# Mutating a helical minibinder against the Symplekin/Pta1 N-terminal domain

The target was a bilaterian Symplekin/Pta1 N-terminal domain-containing protein, possibly just one domain of it.

Target sequence: MERPSKDGEPPAVIDVTTSEKVVELLNQAALIPTDEKLTVLKQVQELIINKDPSLLDNFLDEIIAFQTDRSMEVRKFVIGFIEEACKRDNELLLRLIANLNLLLKDDSVNVVKKAILSLTQLYKVALQVGGAGRPEPTGPDRN

Starting binder, 74 residues: NKKKKKKIEKQLEELLKAAQKIIEDYNKDIKKLYKKAKNGGKDAQKELKKAIKDYDKVKKILEKAMDALEKLIQ

Here is the predicted structure of the unmutated complex.
């Protein structure tokens, strides 16, 4: 049952066509070769991260599941998606620690390298948590 | 909120320790391949060269990450 409304609107429900497009793209990604799969997954990331971030909770688990894909390029994509998702919702980092741990143990050296580099980006995200204001870029405040 | 920030930072520290342990795992694999290459031919020596190259790549990236994290935390 939908919750459509105006002034009390649930914007995520209003973006049904974007949600339907994401479903279509994710179904395609499950069935196609690596090069085309990456193109489709990048479109999914664009639709969620840049167009309708309210969809993130709906599709996070399905996108993250690609971290076990046969292609290291797809597994590297998942690391980038984790970075973008955590920038949008800092608390996701706690939820995704186990996924990051597995990516650090990946069989591909290139996936391991990307996972290690992502830790610096995720620390930047962690430093922003709890600052309802903003961390001022002043050296003396850092301990 | 400070409590959440500390919890997240602690979890990231544990991931960093896991990354450092991965260096140990690469070293164990290199030790095995070194023994194999002493007795083996061309294929075993190629495996050893690749493993050393991969170890160097991961070690360099970890050093870069540690340097960047030190600047963020200090």
């Amino acid at each position: 049952m939908e919750r459509p409304s105006k002034d009390g609107e649930p914007p995520a429900v209003i973006d049904v066509t974007t949600s339907e497009k994401v479903v279509e793209l994710l179904n395609q990604a499950a069935l196609i070769p690596t090069d085309e799969k990456l193109t489709v997954l990048k479109q999914v990331q664009e639709l969620i991260i840049n167009k309708d971030p309210s969809l993130l909770d709906n599709f996070l688990d399905e996108i993250i599941a690609f971290q076990t894909d046969r292609s290291m390029e797809v597994r590297k994509f998942v690391i980038g998606f984790i970075e973008e998702a955590c920038k949008r919702d800092n608390e996701l980092l706690l939820r995704l620690i186990a996924n990051l741990n597995l990516l650090l143990k990946d069989d591909s050296v290139n996936v391991v390298k990307k996972a290690i580099l992502s830790l610096t980006q995720l620390y930047k995200v962690a430093l922003q948590v709890g600052g309802a204001g903003r961390p001022e870029p002043t050296g003396p405040d850092r301990n | 909120n400070k409590k959440k920030k500390k919890k997240i930072e602690k979890q990231l520290e544990e991931l960093l320790k896991a990354a450092q342990k991965i260096i140990e795992d690469y070293n164990k694999d290199i030790k095995k391949l070194y023994k194999k290459a002493k007795n083996g031919g061309k294929d075993a020596q190629k495996e050893l060269k690749k493993a050393i190259k991969d170890y160097d790549k991961v070690k360099k990236i970890l050093e870069k990450a540690m340097d960047a994290l030190e600047k963020l935390i200090q």

The starting design laid two helices against a helical face of the target. On the first, Ile8, Leu12, Leu15 and Leu16 covered a hydrophobic patch that included target Leu93, Ile97, Leu119 and Tyr123, while Lys4 formed a salt bridge with target Glu91. On the second, Ile61 met target Lys113, Ile116 and Leu117, and Leu69, Leu72 and Ile73 gathered around target Tyr123. Throughout, residues numbered above 74 belong to the target. All structures and changes in binding came from computation, not measurement.

1. K57E improved predicted affinity for the target. Binder Lys57 had only grazed target Lys113, whereas Glu57 settled against it in a salt bridge. Turning like charges into opposite ones probably explained the gain, and this variant became the working design.

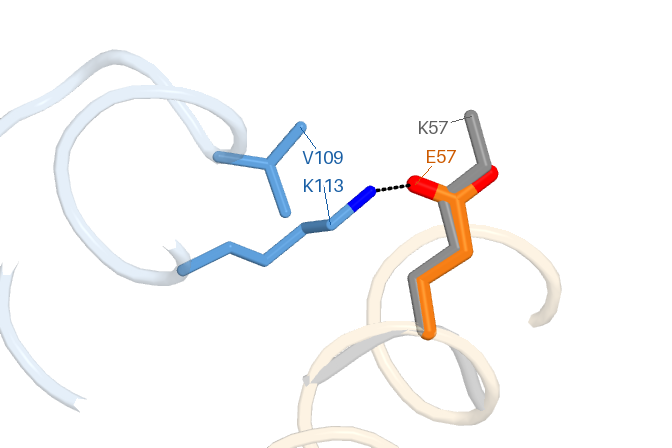
K57E near target Val109 and Lys113, with the old side chain gray, the new one orange and target residues blue. Here and below, any dashes link polar atoms that lie close in one sampled model; the text goes by what most predictions agree on, which may be fewer bonds.

2. For the K4G variant, the computed strength of binding shrank sharply. Glycine removed the side chain that had paired with target Glu91, and the binder could no longer be placed reliably. Both the missing charge and glycine's tendency to loosen helices may have contributed. Lys4 stayed.

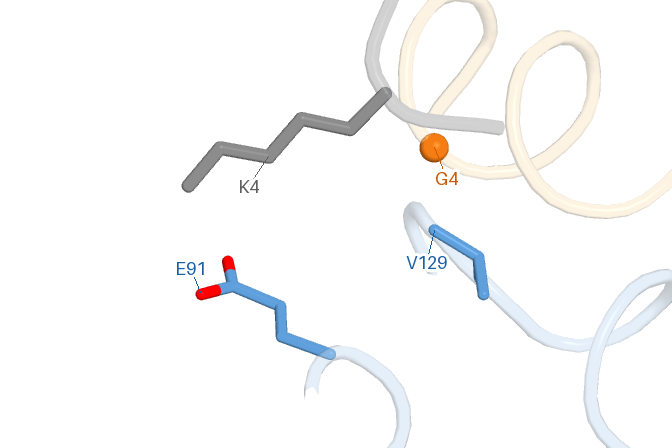
K4G laid onto the earlier design's pose, beside target Glu91 and Val129.

3. With Q11G/D56N, the binder's modelled hold on the target tightened. Gln11 had rested on target Ile97, which Gly11 scarcely reached, and position 56 made no lasting contact before or after. The contacts did not explain the gain, and neither mutation could be credited alone. Both entered the working design.

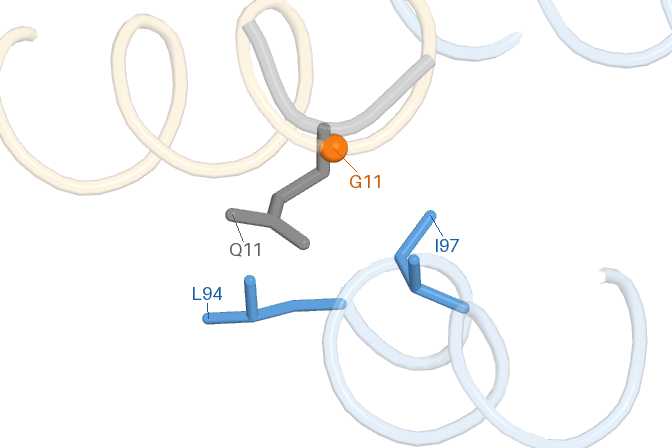
Q11G beside target Leu94 and Ile97.

4. I8L/V58A/L62A seemed to hurt predicted binding badly. Position 8 lost target Leu93, Leu94 and Ala126, position 58 lost Val112, and position 62 still only brushed Ile116. The binder shifted, and its Leu12 left Leu93 and Leu122. Reshaping one hydrophobic side chain while shortening two others probably spoiled the fit. None was kept.

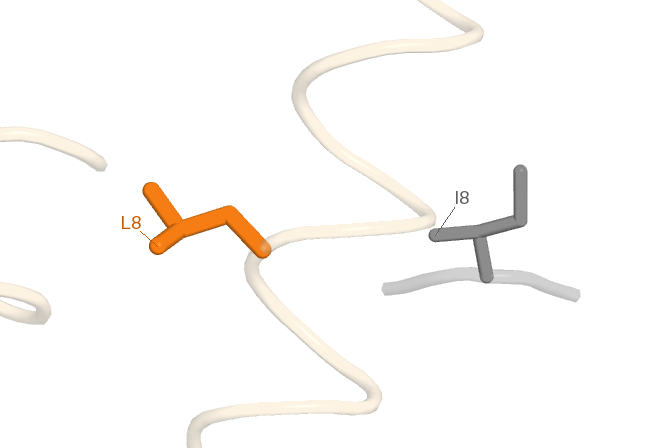
I8L, with the old binder laid onto the new pose.

5. K4E/E14I/L15F weakened predicted affinity. Glu4 put a negative charge near target Glu91 in place of the salt bridge, and Ile14 just reached Asn101. In a shifted pose, Phe15 kept Leu104 and Leu119 but traded Ile97, Leu100 and Asn101 for Tyr123. Repulsion and the bulkier ring were both plausible causes, and the set was dropped.

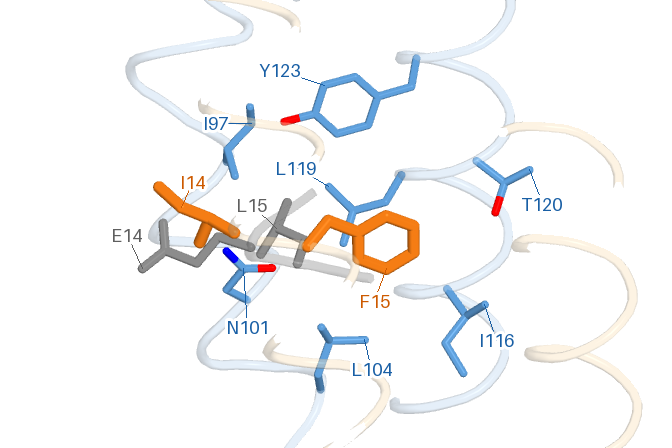
L15F and E14I among target residues including Ile97, Asn101, Leu104, Leu119 and Tyr123.

6. For the K3Q variant, the predicted strength of binding persisted. Neither lysine nor glutamine engaged the target steadily, which suggested that this charge mattered little. Binder Leu62 gained contact with target Ile116 to no evident benefit, and the working design kept Lys3.

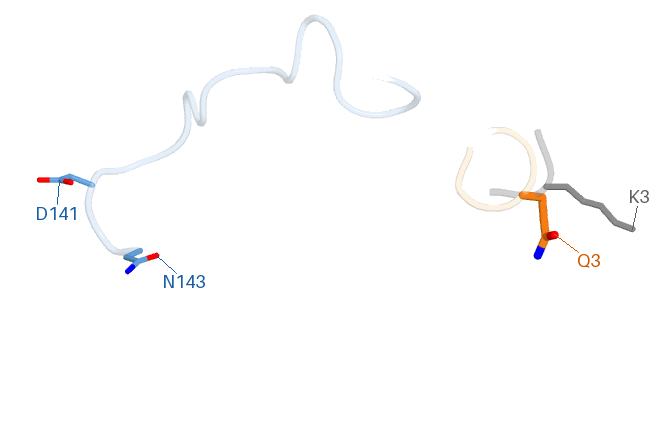
K3Q with target Asp141 and Asn143.

7. With L12I, the modelled hold on the target was essentially unchanged. Isoleucine met target Leu93, Leu122 and Tyr123 as leucine had, so this patch apparently accepted either branching pattern. Leu12 remained.

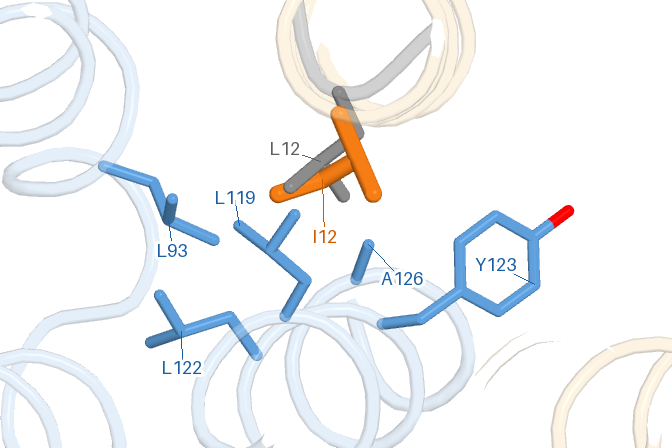
L12I among target Leu93, Leu119, Leu122, Tyr123 and Ala126.

8. K5R/L16I/L69G seemed to help predicted binding. Arg5 preserved the contacts with target Leu127 and Val129, and Ile16 added Tyr123 while keeping Leu119. Gly69 gave up Thr120 and only skimmed Tyr123. Elsewhere, binder Ala19 gained Ile116, Val58 gained Lys113, and Ile22 moved from Leu104 to Lys105. Less bulk at 69 may have let the helices settle differently, but no mutation was tested alone. All three joined the working design.

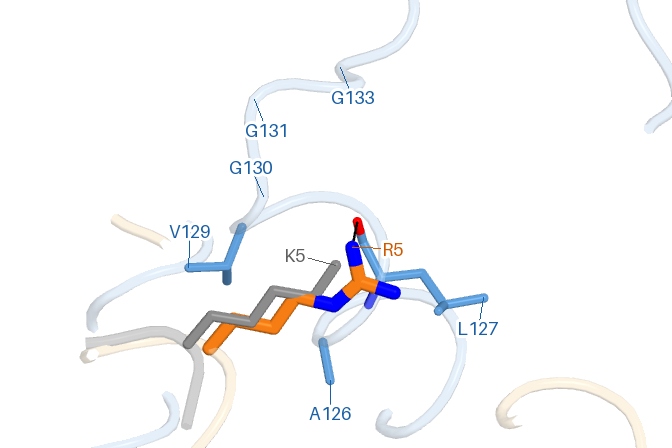
K5R near target Ala126, Leu127, Val129 and Gly130.

9. A68I greatly weakened predicted affinity. Ala68 had fitted against target Thr120, and with isoleucine no dependable pose emerged. The likeliest reading was that a larger, branched side chain had no room there. Ala68 was retained.

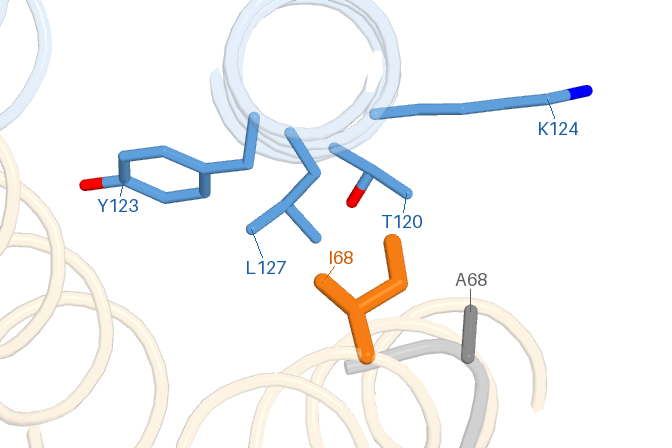
A68I near target Thr120, Tyr123, Lys124 and Leu127.

10. For the K7A/L12I variant, the computed strength of binding shrank. Lys7 had lain against target Leu94, which Ala7 hardly reached, and Ile12 kept Tyr123 but lost Leu93 and Leu122. Since L12I had been tolerated earlier, suspicion fell on losing lysine's long hydrocarbon stem, or on the combination. Neither was adopted.

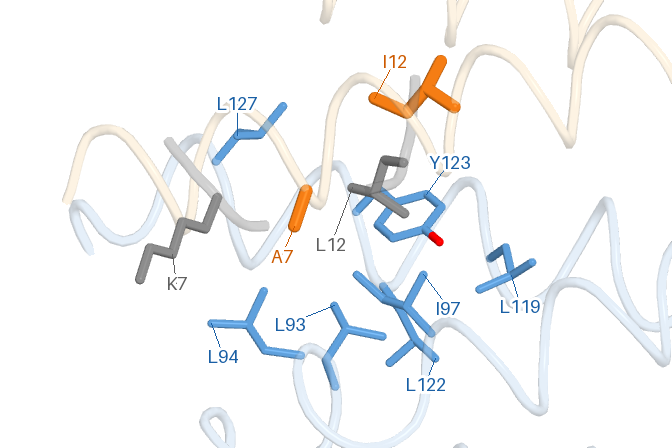
L12I and K7A among target residues including Leu93, Leu94, Ile97, Leu122 and Tyr123.

11. With I61A/A65Q/L72I, the modelled hold loosened greatly. Ala61 and Ile72 kept their predecessors' target partners, while Gln65 pressed on Ile116 and Leu119, which alanine had only brushed. Binder Ile16 lost Leu119. Thinner packing at 61 or a crowded polar group at 65 could have been responsible, but the contacts did not settle it. The working design stood.

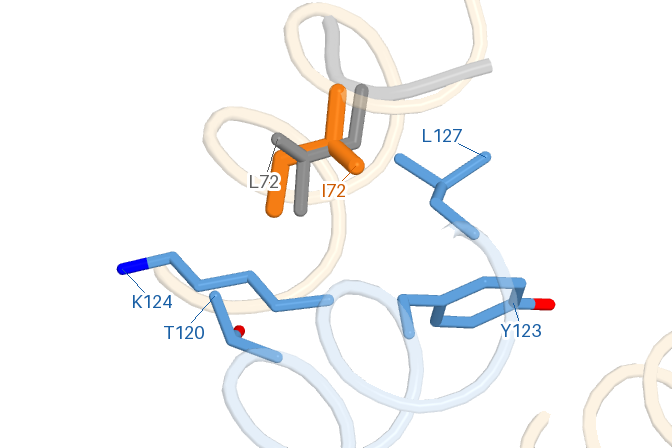
L72I near target Thr120, Tyr123, Lys124 and Leu127, with the old binder laid onto the new pose.

12. N1H/R5G/L12M seemed to hurt predicted binding. Position 1 remained marginal, and Gly5 lost arginine's packing against target Leu127 and Val129. Met12 kept leucine's partners and added Leu119, which binder Ile16 lost. Removing the side chain at 5 was a plausible cause, though not an isolated one. The set was discarded.

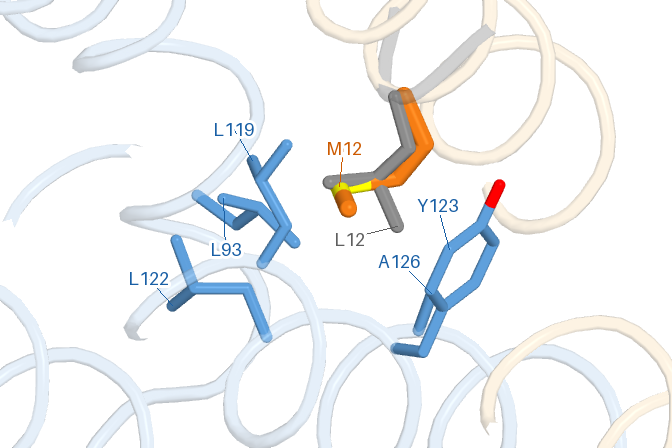
L12M among target Leu93, Leu119, Leu122, Tyr123 and Ala126, with the old binder laid onto the new pose.

13. L12I, now on the updated working design, left predicted affinity about as it was. Ile12 again met target Leu93, Leu122 and Tyr123. This pointed to K7A, alone or in combination, as the problem in trial 10. Binder Ile16 lost Leu119 and Ala68 lost Thr120 without evident cost, so neither contact appeared essential. Leu12 stayed.

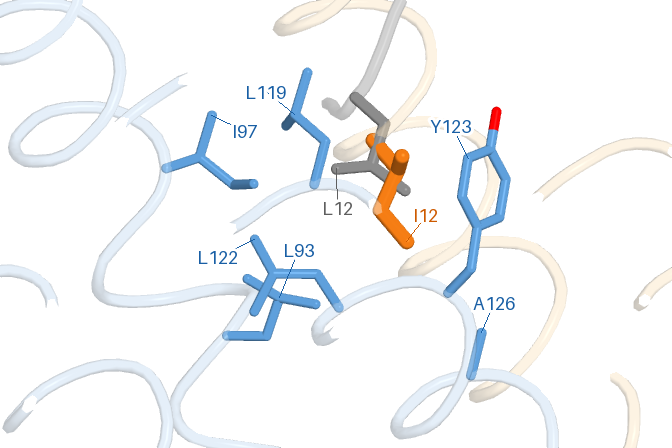
L12I among target residues including Leu93, Ile97, Leu122 and Tyr123.

14. For the L12P/Y26I/I61V variant, the computed strength of binding fell steeply. In a shifted pose, Pro12 lost target Leu93 and Leu122 and lay against Tyr123 and Leu127. Ile26 lost tyrosine's faint contacts with Val109 and Val112, while Val61 kept isoleucine's partners. Proline cannot donate a backbone hydrogen bond and may have distorted the first helix, although its effect was not separated from the others. None was carried forward.

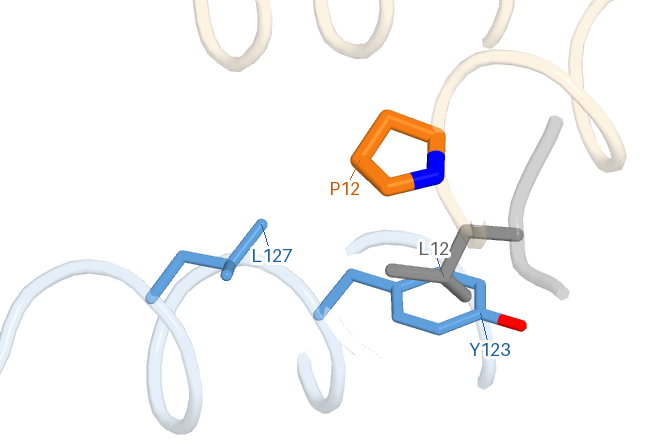
L12P near target Tyr123 and Leu127, with the old binder laid onto the new pose.

15. With E13M/Y26R/G69S, the modelled hold loosened greatly. Positions 13 and 69 lost their light contact with target Tyr123, and Arg26 approached Asp106 and Asp107 without forming a salt bridge. The binder shifted, separating its Lys4 from Glu91, Arg5 from Val129 and Ile8 from Leu93. Those distant losses probably mattered, but their trigger was unclear. The working design was unchanged.

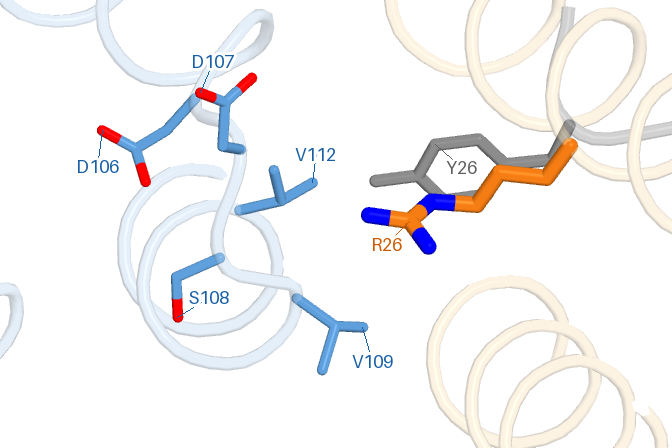
Y26R near target Asp106, Asp107, Ser108, Val109 and Val112.

16. A65M seemed to hurt predicted binding. Methionine lay against target Leu119 and Thr120, which alanine had merely grazed, but packing was lost between binder Ile16 and Leu119, Glu57 and Lys113, and Ala68 and Thr120. The longer side chain may have acted as a wedge, a reading that also fitted Gln65 in trial 11. Ala65 was kept.

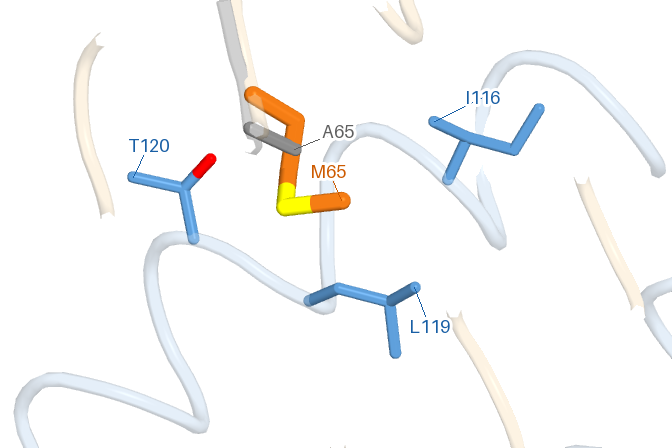
A65M beside target Ile116, Leu119 and Thr120.

The best design came from trial 8 and carried K5R/Q11G/L16I/D56N/K57E/L69G. It was predicted to bind far better than the start, with a confidently modelled interface.

Final sequence: NKKKRKKIEKGLEELIKAAQKIIEDYNKDIKKLYKKAKNGGKDAQKELKKAIKDYNEVKKILEKAMDAGEKLIQ

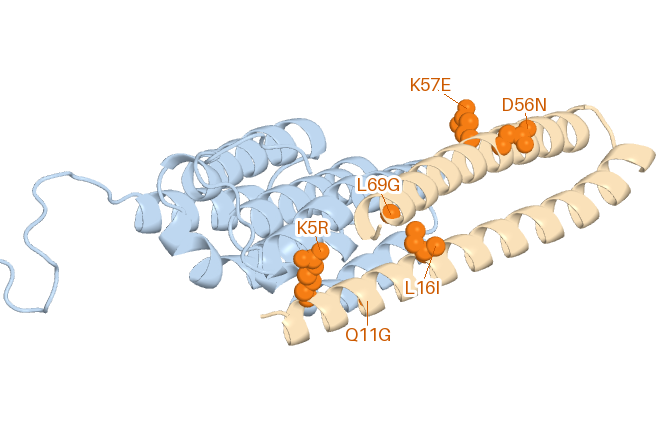
The final complex, with the target pale blue, the binder pale orange and side chains that differ from the start as orange spheres.

The predictions favored a hydrophobic center flanked by complementary charges, with binder Lys4 facing target Glu91 and Glu57 facing Lys113. Aliphatic side chains at binder positions 8, 12, 15 and 16 carried the first helix's interface, and either leucine or isoleucine served at 12. Long side chains at 5 and 7 appeared useful against target Leu127, Val129 and Leu94. On the second helix, Ile61 covered Lys113, Ile116 and Leu117, Leu72 and Ile73 met Tyr123, and alanine was preferred to the larger residues tried at 65 and 68.

The predictions argued most directly against removing Lys4 or adding bulk at 65 and 68. Leucine at 8, proline at 12, phenylalanine at 15 and smaller residues at 61 were suspect, but were tried only in combinations. Glycine's effect seemed to depend on its place: it appeared in improved designs at 11 and 69, and in poorer ones at 4 and 5.